# Editing an antibody Fv against RNaseH

Target, RNaseH: MSKQRTLTMRDRQVLAQRWEAGDGAVNIAVELGFSPAAIYQELKRGSTGELDQNKRLKYDPEKGQAVYQANLRNRGRRPAARK

Starting Fv, with heavy (HC) and light (LC) chains each numbered sequentially: VH: QVQLQQSGAEVKKPGESLKISCEASGYSYTYDFIGWVRQMPGKGLEWMGIILIDYDRIRYSPPFQGQVTITADRSITTAYLEWSSLKASDTAMYYCARNPHHRDEVGSDPWGQGTLVTVSS VL: DIQMTQSPDSLAVSLGERATINCESSQTISFDEYQLKLLAWYQQKPGQPPKLLISWGSTRASGVPDRFSGSGSGTSFTLTISSLQAEDVAVYYCQQFGGTSHTFGQGTRLEIK

Co-folded model of the target and the binder:
């Protein structure tokens, strides 16, 4: 089944709170019921590019959701800004 | 520096219950988790599950779901592994291990010394 | 669920020679943009608990000799011992941290040739 649980906005808000508090992605993944890989992918989607007080890339849950939705719309196309 | 002290070796009969412990000491960590690992005689390492001690949040590897119970007592920073009814196939060495808090969460360190559980009639 | 397969199952290497142990995951567990790898390596000697060698795919744990190194990306990862010492005889395991279960490889027994 291609459907696995996806992060909701509530999940993203919890992620943001725990990340800002200094929690590790593995710990957050256990709490939210996701894999650590899924959490790191979400952190990447919502990264502001600036460091937070814990010297980690700051995460914005609104951006995370917006980028996720944009990626769904562009599924199957090569990104113009590739890594 | 964190240390993990496990409870002593156990010799049990099939059908008996058992609860073994893993006490973390050396400082207070808000978001550490303790993993349990089984090693049957002459075999490799099997990840059983983890618990976030401060939150009593638990994740099991599917083969162990419903076969054991992982719990914790955060007041003494201790995790437990419990069987309601032991089988001979539960004979193994059981390790606990901590995933480092924050930025070093990949890789378990330290490990407990192990608890040997022998189940025979 | 992410399966980990180690190769070889056993390996014999002469003292001072290079030993190479491979670990393959069924799914990618690396984040290339950050060069982060959700994989660890362990050494286990008889009668002892496992000892962490490598975290994050390539970072040596404290006190681990320089002859141990980790590399790889995507689904393919390697532990290298550049000059085998007698004390390196052990079983070596990889462990992935990308899935909901943090599974180990089956182990690789390393012996002196």
């Amino acid at each position: 089944m291609s459907k696995q649980r996806t992060l909701t906005m509530r999940d993203r808000q919890v992620l943001a709170q725990r990340w800002e508090a200094g929690d590790g992605a593995v710990n957050i993944a256990v709490e939210l019921g996701f894999s650590p890989a899924a959490i790191y992918q979400e952190l990447k989607r919502g990264s502001t590019g600036e460091l937070d007080q814990n010297k980690r890339l700051k995460y914005d849950p609104e951006k995370g959701q917006a980028v996720y939705q944009a990626n769904l719309r562009n599924r199957g196309r090569r990104p113009a800004a590739r890594k | 520096q964190v240390q993990l002290q496990q409870s002593g070796a156990e010799v049990k009969k099939p059908g008996e219950s058992l609860k073994i412990s893993c006490e973390a000491s050396g400082y207070s960590y808000t978001y550490d988790f303790i993993g349990w690992v089984r090693q049957m005689p002459g075999k490799g390492l099997e990840w059983m599950g983890i618990i976030l001690i401060d939150y009593d949040r638990i994740r099991y590897s599917p083969p162990f779901q419903g076969q054991v119970t992982i719990t914790a007592d955060r007041s003494i920073t201790t995790a437990y592994l419990e069987w309601s009814s032991l089988k001979a196939s539960d004979t193994a060495m059981y390790y606990c291990a901590r995933n480092p808090h924050h930025r070093d969460e990949v890789g378990s360190d330290p490990w407990g010394q192990g608890t040997l559980v022998t189940v025979s009639s | 669920d992410i399966q980990m397969t180690q190769s070889p199952d056993s390996l014999a290497v002469s003292l001072g020679e290079r030993a190479t142990i491979n670990c393959e995951s069924s799914q990618t567990i690396s984040f290339d943009e950050y060069q982060l790898k959700l994989l660890a390596w362990y050494q286990q000697k008889p009668g002892q608990p496992p000892k962490l060698l490598i975290s994050w795919g390539s970072t040596r744990a404290s006190g681990v000799p320089d002859r141990f190194s980790g590399s790889g990306s995507g689904t393919s990862f390697t532990l290298t011992i550049s000059s085998l010492q007698a004390e390196d005889v052990a079983v070596y395991y990889c462990q992935q941290f990308g899935g909901t279960s943090h599974t180990f490889g089956q182990g690789t027994r390393l012996e002196i040739k």

All structures and binding effects described here are computational predictions, not measurements.

## Step 1: LC F31Y and G99P

The predicted effect of LC F31Y with G99P was negative. The edits added a hydroxyl in CDR-L1 and stiffened CDR-L3, but neither version could be placed reliably on the target, so contacts offered no explanation. The starting design remained the incumbent, the best so far.

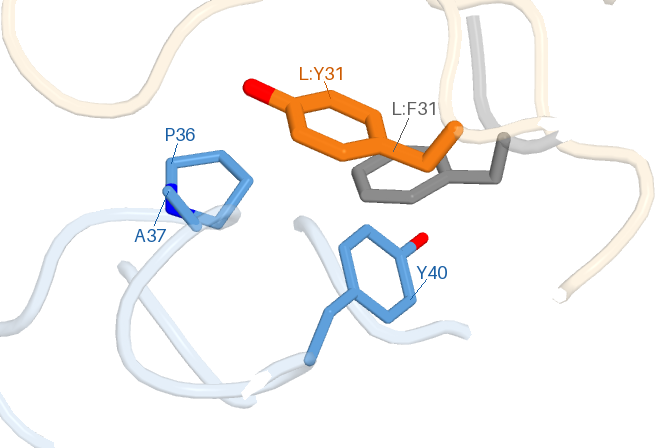
LC F31Y near target Pro36, Ala37 and Tyr40, with the old binder overlaid on the new pose (old side chain gray, new orange, target blue). Only one of the repeated predictions is pictured each time, with dashes for its possible hydrogen bonds; only those that persist from model to model count as bonds in the text.

## Step 2: HC L52Y

HC L52Y, which put an aromatic ring in CDR-H2, was expected to hurt. The binding geometry stayed uncertain, leaving the cause unknown, and the edit was dropped.

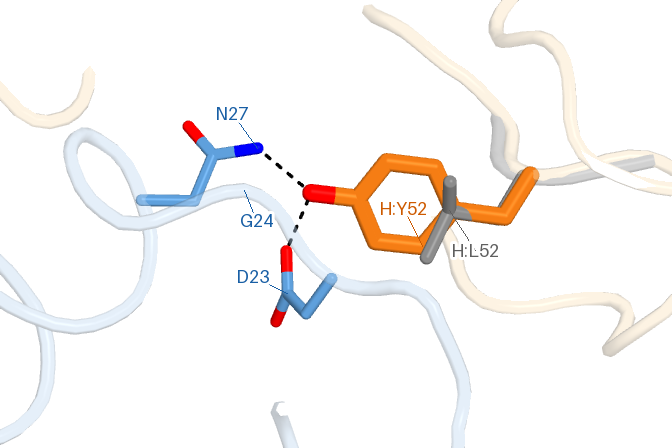
HC L52Y near target Asp23, Gly24 and Asn27, with the old binder overlaid on the new pose.

## Step 3: HC F33M and LC F97M

Together, HC F33M and LC F97M were expected to help. A well-defined complex emerged, with HC Met33 in CDR-H1 resting against target Val26, Asn27 and Val30, and LC Met97 in CDR-L3 grazing target Val26 and Pro36. Flexible methionine may fit this largely nonpolar patch better than a rigid ring, although neither edit was tested alone. The pair became the incumbent.

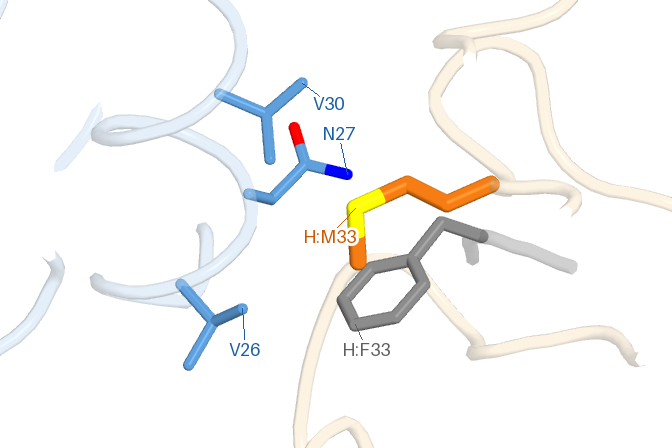
HC F33M with target Val26, Asn27 and Val30.

## Step 4: LC G98V and T100V

LC G98V with T100V had a strongly negative predicted effect. In the incumbent's CDR-L3, LC Gly98 made a backbone-to-backbone hydrogen bond with target Ala37, and LC Thr100 lay against target Ser35. With two valines, the model no longer found a reliable arrangement, and both edits were discarded.

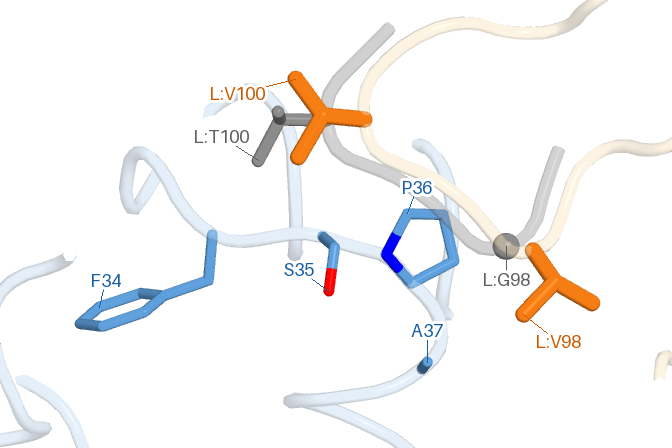
LC G98V and T100V with target Phe34, Ser35, Pro36 and Ala37.

## Step 5: LC G98V

On its own, LC G98V was also expected to hurt greatly. The pose again became uncertain, so this edit could account for the previous result. Glycine has no side chain and adopts unusual backbone angles, and either property may let the loop approach target Ala37 closely enough to hydrogen-bond. Glycine stayed.

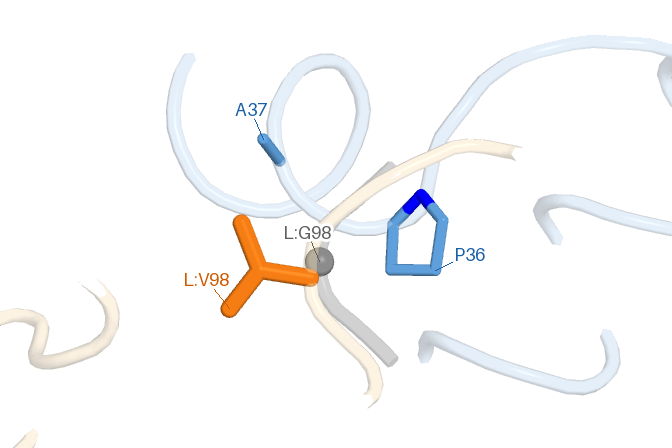
LC G98V with target Pro36 and Ala37.

## Step 6: HC M33Q, HC E105L and LC G98L

Combining HC M33Q, HC E105L and LC G98L gave a large negative predicted effect and no dependable complex. In CDR-H3, HC Glu105 had hydrogen-bonded to the backbone of target Ala25, Val26 and Asn27. A carboxylate suits the exposed amides at the start of a helix, whereas leucine's side chain cannot accept such bonds. However, HC Met33 also gave way to a polar residue and LC Gly98 to a bulky one, so blame could not be assigned. None was kept.

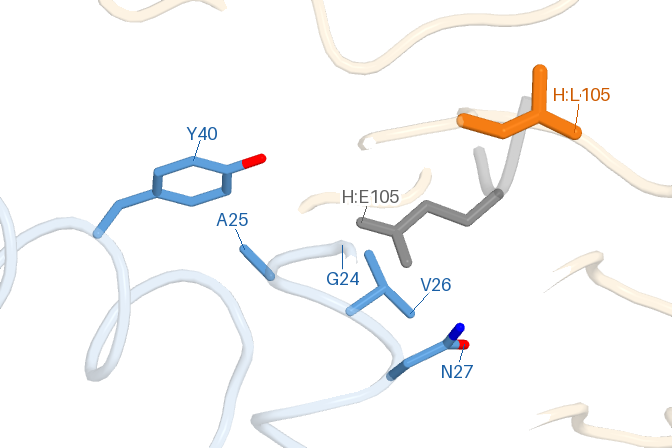
HC E105L with target Gly24, Ala25, Val26, Asn27 and Tyr40.

## Step 7: HC L52H, LC F31W and LC M97Y

HC L52H, LC F31W and LC M97Y were jointly expected to hurt. HC residue 52 moved from target Glu31 to Asn27, LC residue 31 kept target Ala37 but traded Tyr40 for Gln41, and LC Tyr97 made only glancing contact. Despite gains elsewhere, HC His101 and HC Glu105 lost hydrogen bonds to the backbone of target Gly24 and Asn27, respectively. The larger rings may have shifted the fit, and the incumbent stood.

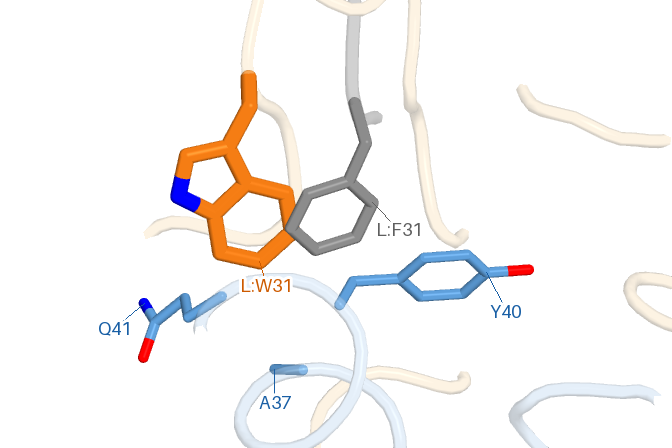
LC F31W with target Ala37, Tyr40 and Gln41.

## Step 8: LC Y34F and M97L

For LC Y34F with M97L, the predicted effect was positive. LC Tyr34 in CDR-L1 had contacted target Tyr40, Leu43 and Leu57 and hydrogen-bonded to the Leu43 backbone. Phenylalanine gave up that bond but also reached target Trp19 and Lys44, suggesting that a plain ring settled better into this mostly hydrophobic site. LC Leu97 only brushed target Pro36, and its share was unknown. Both edits were carried forward.

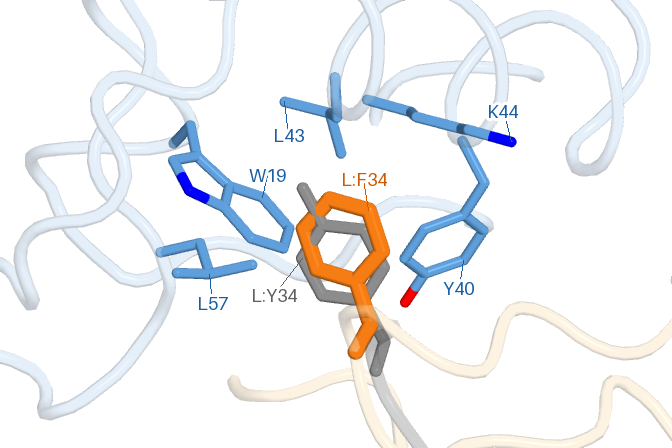
LC Y34F with target Trp19, Tyr40, Leu43, Lys44 and Leu57.

## Step 9: LC F31W, F34R and G98P

LC F31W, F34R and G98P were expected to hurt severely. The variant had no trustworthy placement. It enlarged a ring that had lain against target Ala37, Tyr40 and Gln41, put a charge where LC Phe34 had made hydrophobic contacts, and replaced LC Gly98 with rigid proline. Any of these could have contributed, and all were rejected.

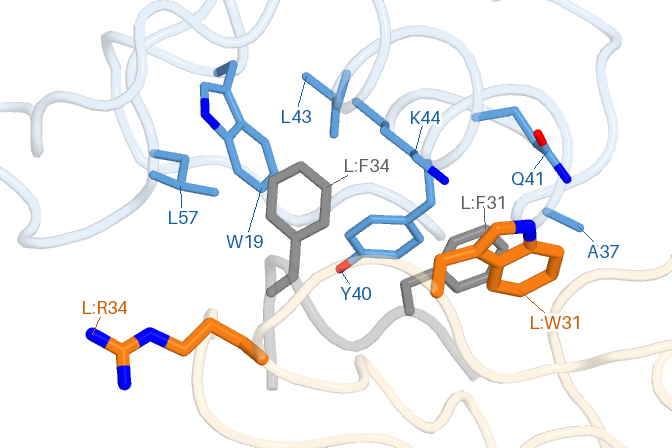
LC F34R and F31W overlaid on the earlier pose, with target Trp19, Ala37, Tyr40, Gln41, Leu43, Lys44 and Leu57.

## Step 10: HC L52I and LC L38R

The pairing of HC L52I and LC L38R had a sharply negative predicted effect. HC Leu52 had touched target Glu31, and LC Leu38 in CDR-L1 had rested on target Pro36 and Tyr40. Afterward the pose was unresolved. A long, charged arginine probably suited those rings poorly, although isoleucine's different branching could also have mattered. Both leucines stayed.

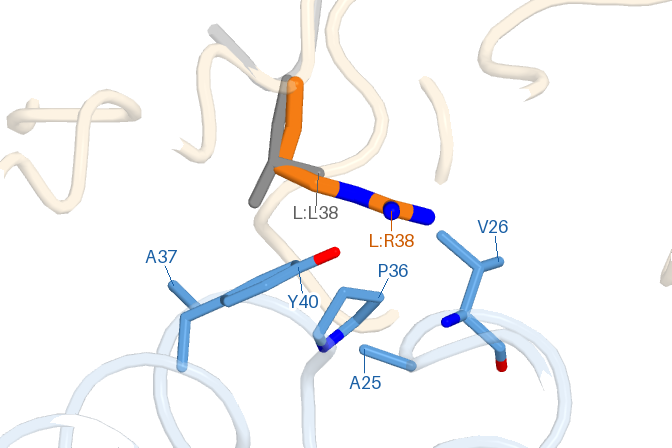
LC L38R overlaid on the earlier pose, with target Ala25, Val26, Pro36, Ala37 and Tyr40.

## Step 11: HC H102P and LC G98F

HC H102P with LC G98F was expected to hurt badly. HC His102 in CDR-H3 had only skimmed target Gly22, Asp23 and Gly24. The loss of a clear pose matched every earlier replacement of LC Gly98, though proline might also have distorted CDR-H3. The incumbent was unchanged.

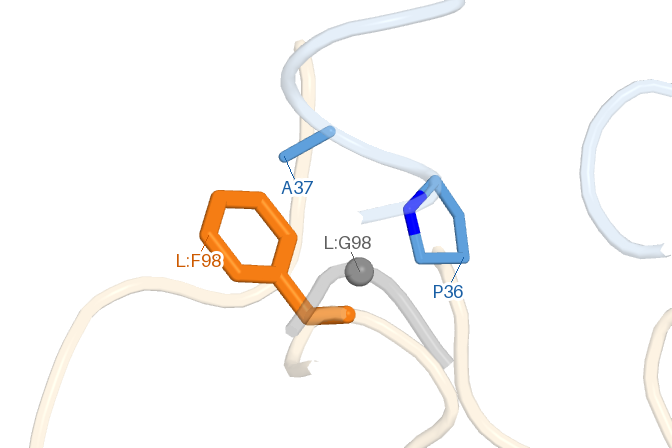
LC G98F with target Pro36 and Ala37.

## Step 12: LC T100E

The single edit LC T100E had a positive predicted effect. Glutamate lay against target Ser35 just as threonine had, so local contacts did not explain the gain. Elsewhere, HC Tyr55 gained packing and a hydrogen bond with target Arg18, and HC Arg103 reached target Arg56, perhaps through a small shift of the whole Fv. This variant became the incumbent.

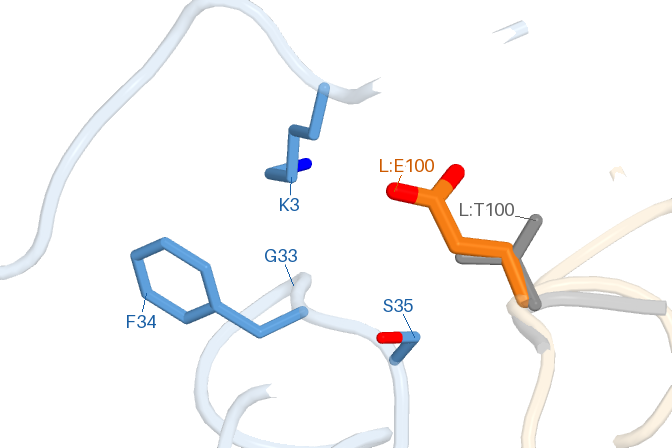
LC T100E with target Lys3, Gly33, Phe34 and Ser35.

## Step 13: HC Y55K and R57K

Two CDR-H2 edits, HC Y55K and R57K, were expected to help. The direct contacts did not show why. HC Lys55 still touched target Glu31, but lost tyrosine's hydrogen bond to target Arg18 and brought a like charge near it. HC Lys57 lost arginine's bond to the target Glu31 backbone and only grazed Val30 and Glu31. Added positive charge near that glutamate may have compensated, as may a new hydrogen bond from HC Arg59 to the target Val30 backbone. Both lysines were retained.

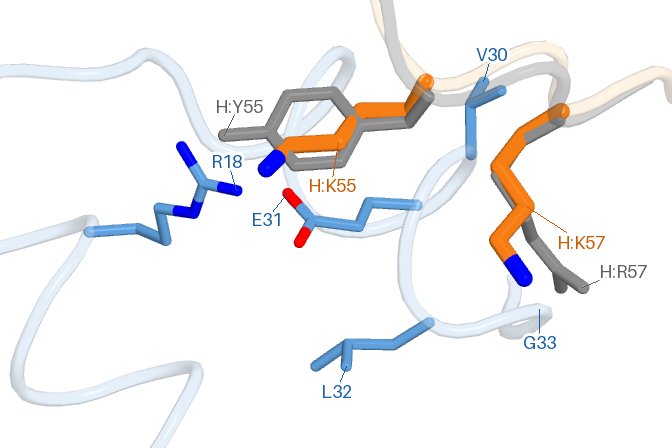
HC Y55K and R57K with target Arg18, Val30, Glu31, Leu32 and Gly33.

## Step 14: HC H101Y, LC F34V and LC G99S

The predicted effect of HC H101Y, LC F34V and LC G99S was markedly negative. HC residue 101 kept its backbone bond with target Gly24 while its packing moved from Asn27 to Asp23. LC Ser99, like glycine, just brushed target Ser35 and Pro36. LC Val34, however, held none of phenylalanine's contacts, making the vacated hydrophobic site the likeliest cause. The set was discarded.

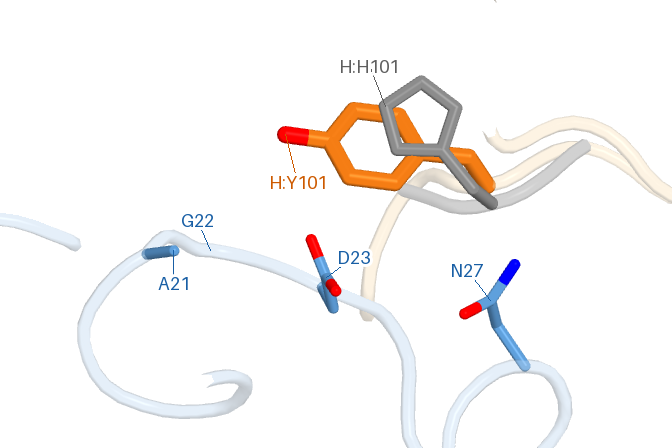
HC H101Y with target Ala21, Gly22, Asp23 and Asn27.

## Step 15: HC N99L, HC H102R and LC L36V

HC N99L, HC H102R and LC L36V were expected to help as a group. Where histidine had made only faint contact, HC Arg102 formed a salt bridge with target Asp23, hydrogen-bonded to the Ala21 backbone and lay against Gly22. Its reach and charge plausibly suited this acidic loop, though the edit was not isolated. HC Leu99 newly grazed target Val26, LC Val36 kept leucine's contact with target Tyr40, and HC Glu105 regained bonds to the backbone of target Ala25 and Val26. All three edits entered the incumbent.

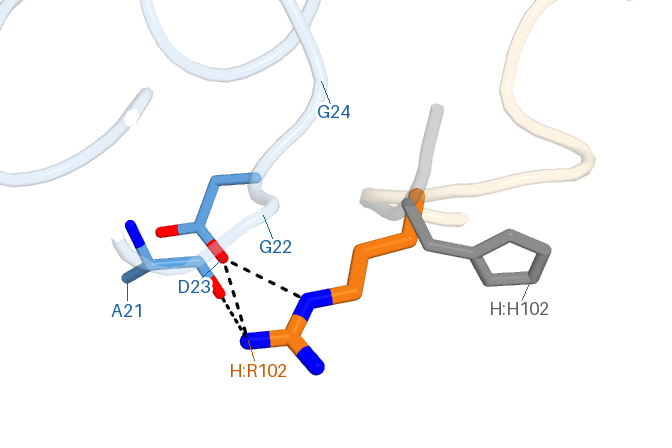
HC H102R with target Ala21, Gly22, Asp23 and Gly24.

## Step 16: HC Y31M and LC E33D

HC Y31M with LC E33D had a neutral predicted effect. In CDR-H1, methionine lost tyrosine's packing on target Arg18 but preserved the backbone's hydrogen bond to target Asn27. In CDR-L1, the shorter aspartate maintained the salt bridge with target Lys44. Conserving those polar links may have been enough, but without a gain the incumbent stayed.

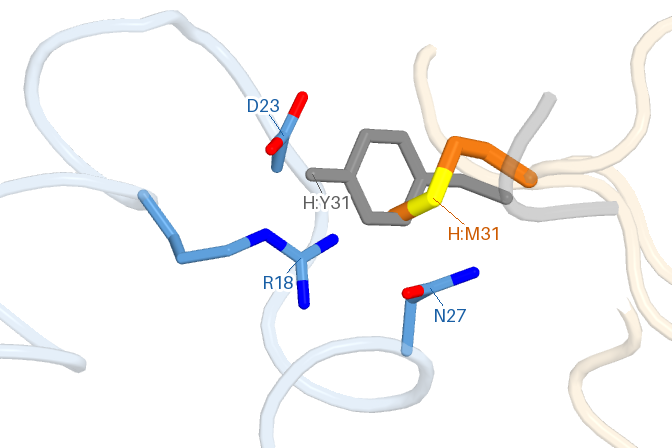
HC Y31M with target Arg18, Asp23 and Asn27.

## Step 17: HC L52V and LC G99A

HC L52V and LC G99A were expected neither to help nor to hurt. Valine contacted target Val30 instead of Glu31, and alanine, like glycine, skimmed target Ser35 and Pro36. HC Lys55 lost a salt bridge it had formed with target Glu31, while LC Glu100 gained contact with target Phe34. These small side chains appeared tolerated, but were not adopted.

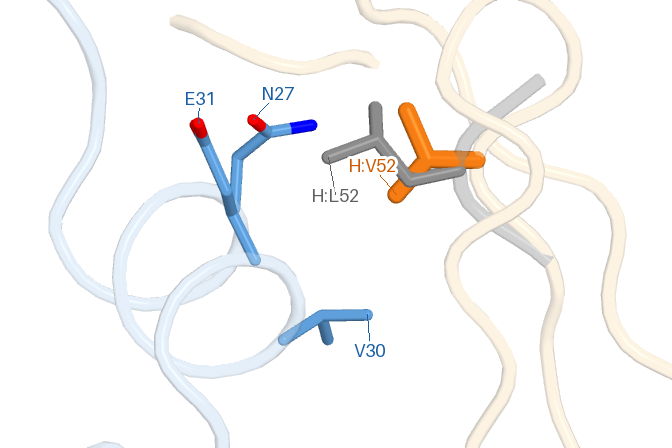
HC L52V with target Asn27, Val30 and Glu31.

## Step 18: HC I50Q, HC L52K and LC G99F

For HC I50Q, HC L52K and LC G99F, the predicted effect was strongly negative. In CDR-H2, glutamine lost isoleucine's packing on target Val30, and lysine made only light contact with target Asn27, Val30 and Glu31. LC Phe99 reached target Ala37, while HC Tyr31 and HC Met33 lost their interactions with target Asn27. Polar replacements beside the helix, or bulk in CDR-L3, may have displaced the heavy chain. The edits were rejected.

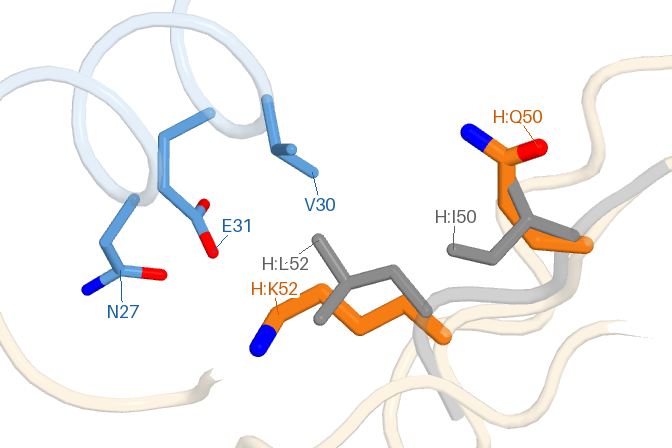
HC L52K and I50Q near target Asn27, Val30 and Glu31, with the old binder overlaid on the new pose.

## What the predictions favor against RNaseH

The best design came from step 15. It had a confidently modelled interface and was predicted to bind far better than the start.

Its sequence: VH: QVQLQQSGAEVKKPGESLKISCEASGYSYTYDMIGWVRQMPGKGLEWMGIILIDKDKIRYSPPFQGQVTITADRSITTAYLEWSSLKASDTAMYYCARLPHRRDEVGSDPWGQGTLVTVSS VL: DIQMTQSPDSLAVSLGERATINCESSQTISFDEFQVKLLAWYQQKPGQPPKLLISWGSTRASGVPDRFSGSGSGTSFTLTISSLQAEDVAVYYCQQLGGESHTFGQGTRLEIK

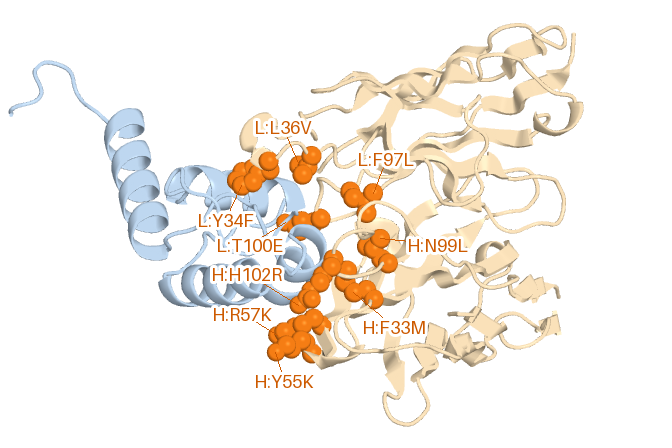
The final complex, with the target pale blue, the binder pale orange and side chains that differ from the start as orange spheres.

The predictions favored two hydrophobic contact regions, although most edits were tested only in groups. HC Met33 and HC Ile50 covered the helix face bearing target Val26 and Val30. On the other side, LC Phe31, Phe34, Val36 and Leu38 surrounded target Tyr40, with the LC Phe34 ring extending to target Trp19, Leu43 and Leu57.

Around these regions, the models favored complementary charges: HC Arg102 at target Asp23, HC Lys55 at target Glu31, and an acid at LC position 33 for target Lys44. HC Glu105 and HC Arg59 hydrogen-bonded to the target backbone, and glutamate was preferred to threonine at LC position 100.

The clearest predicted requirement was glycine at LC position 98, whose backbone bonded to target Ala37; every variant replacing it fared much worse. The predictions also argued, less directly, against charged or small residues at LC position 34, arginine at LC position 38, and aromatic or polar replacements for the aliphatic residues at HC positions 50 and 52.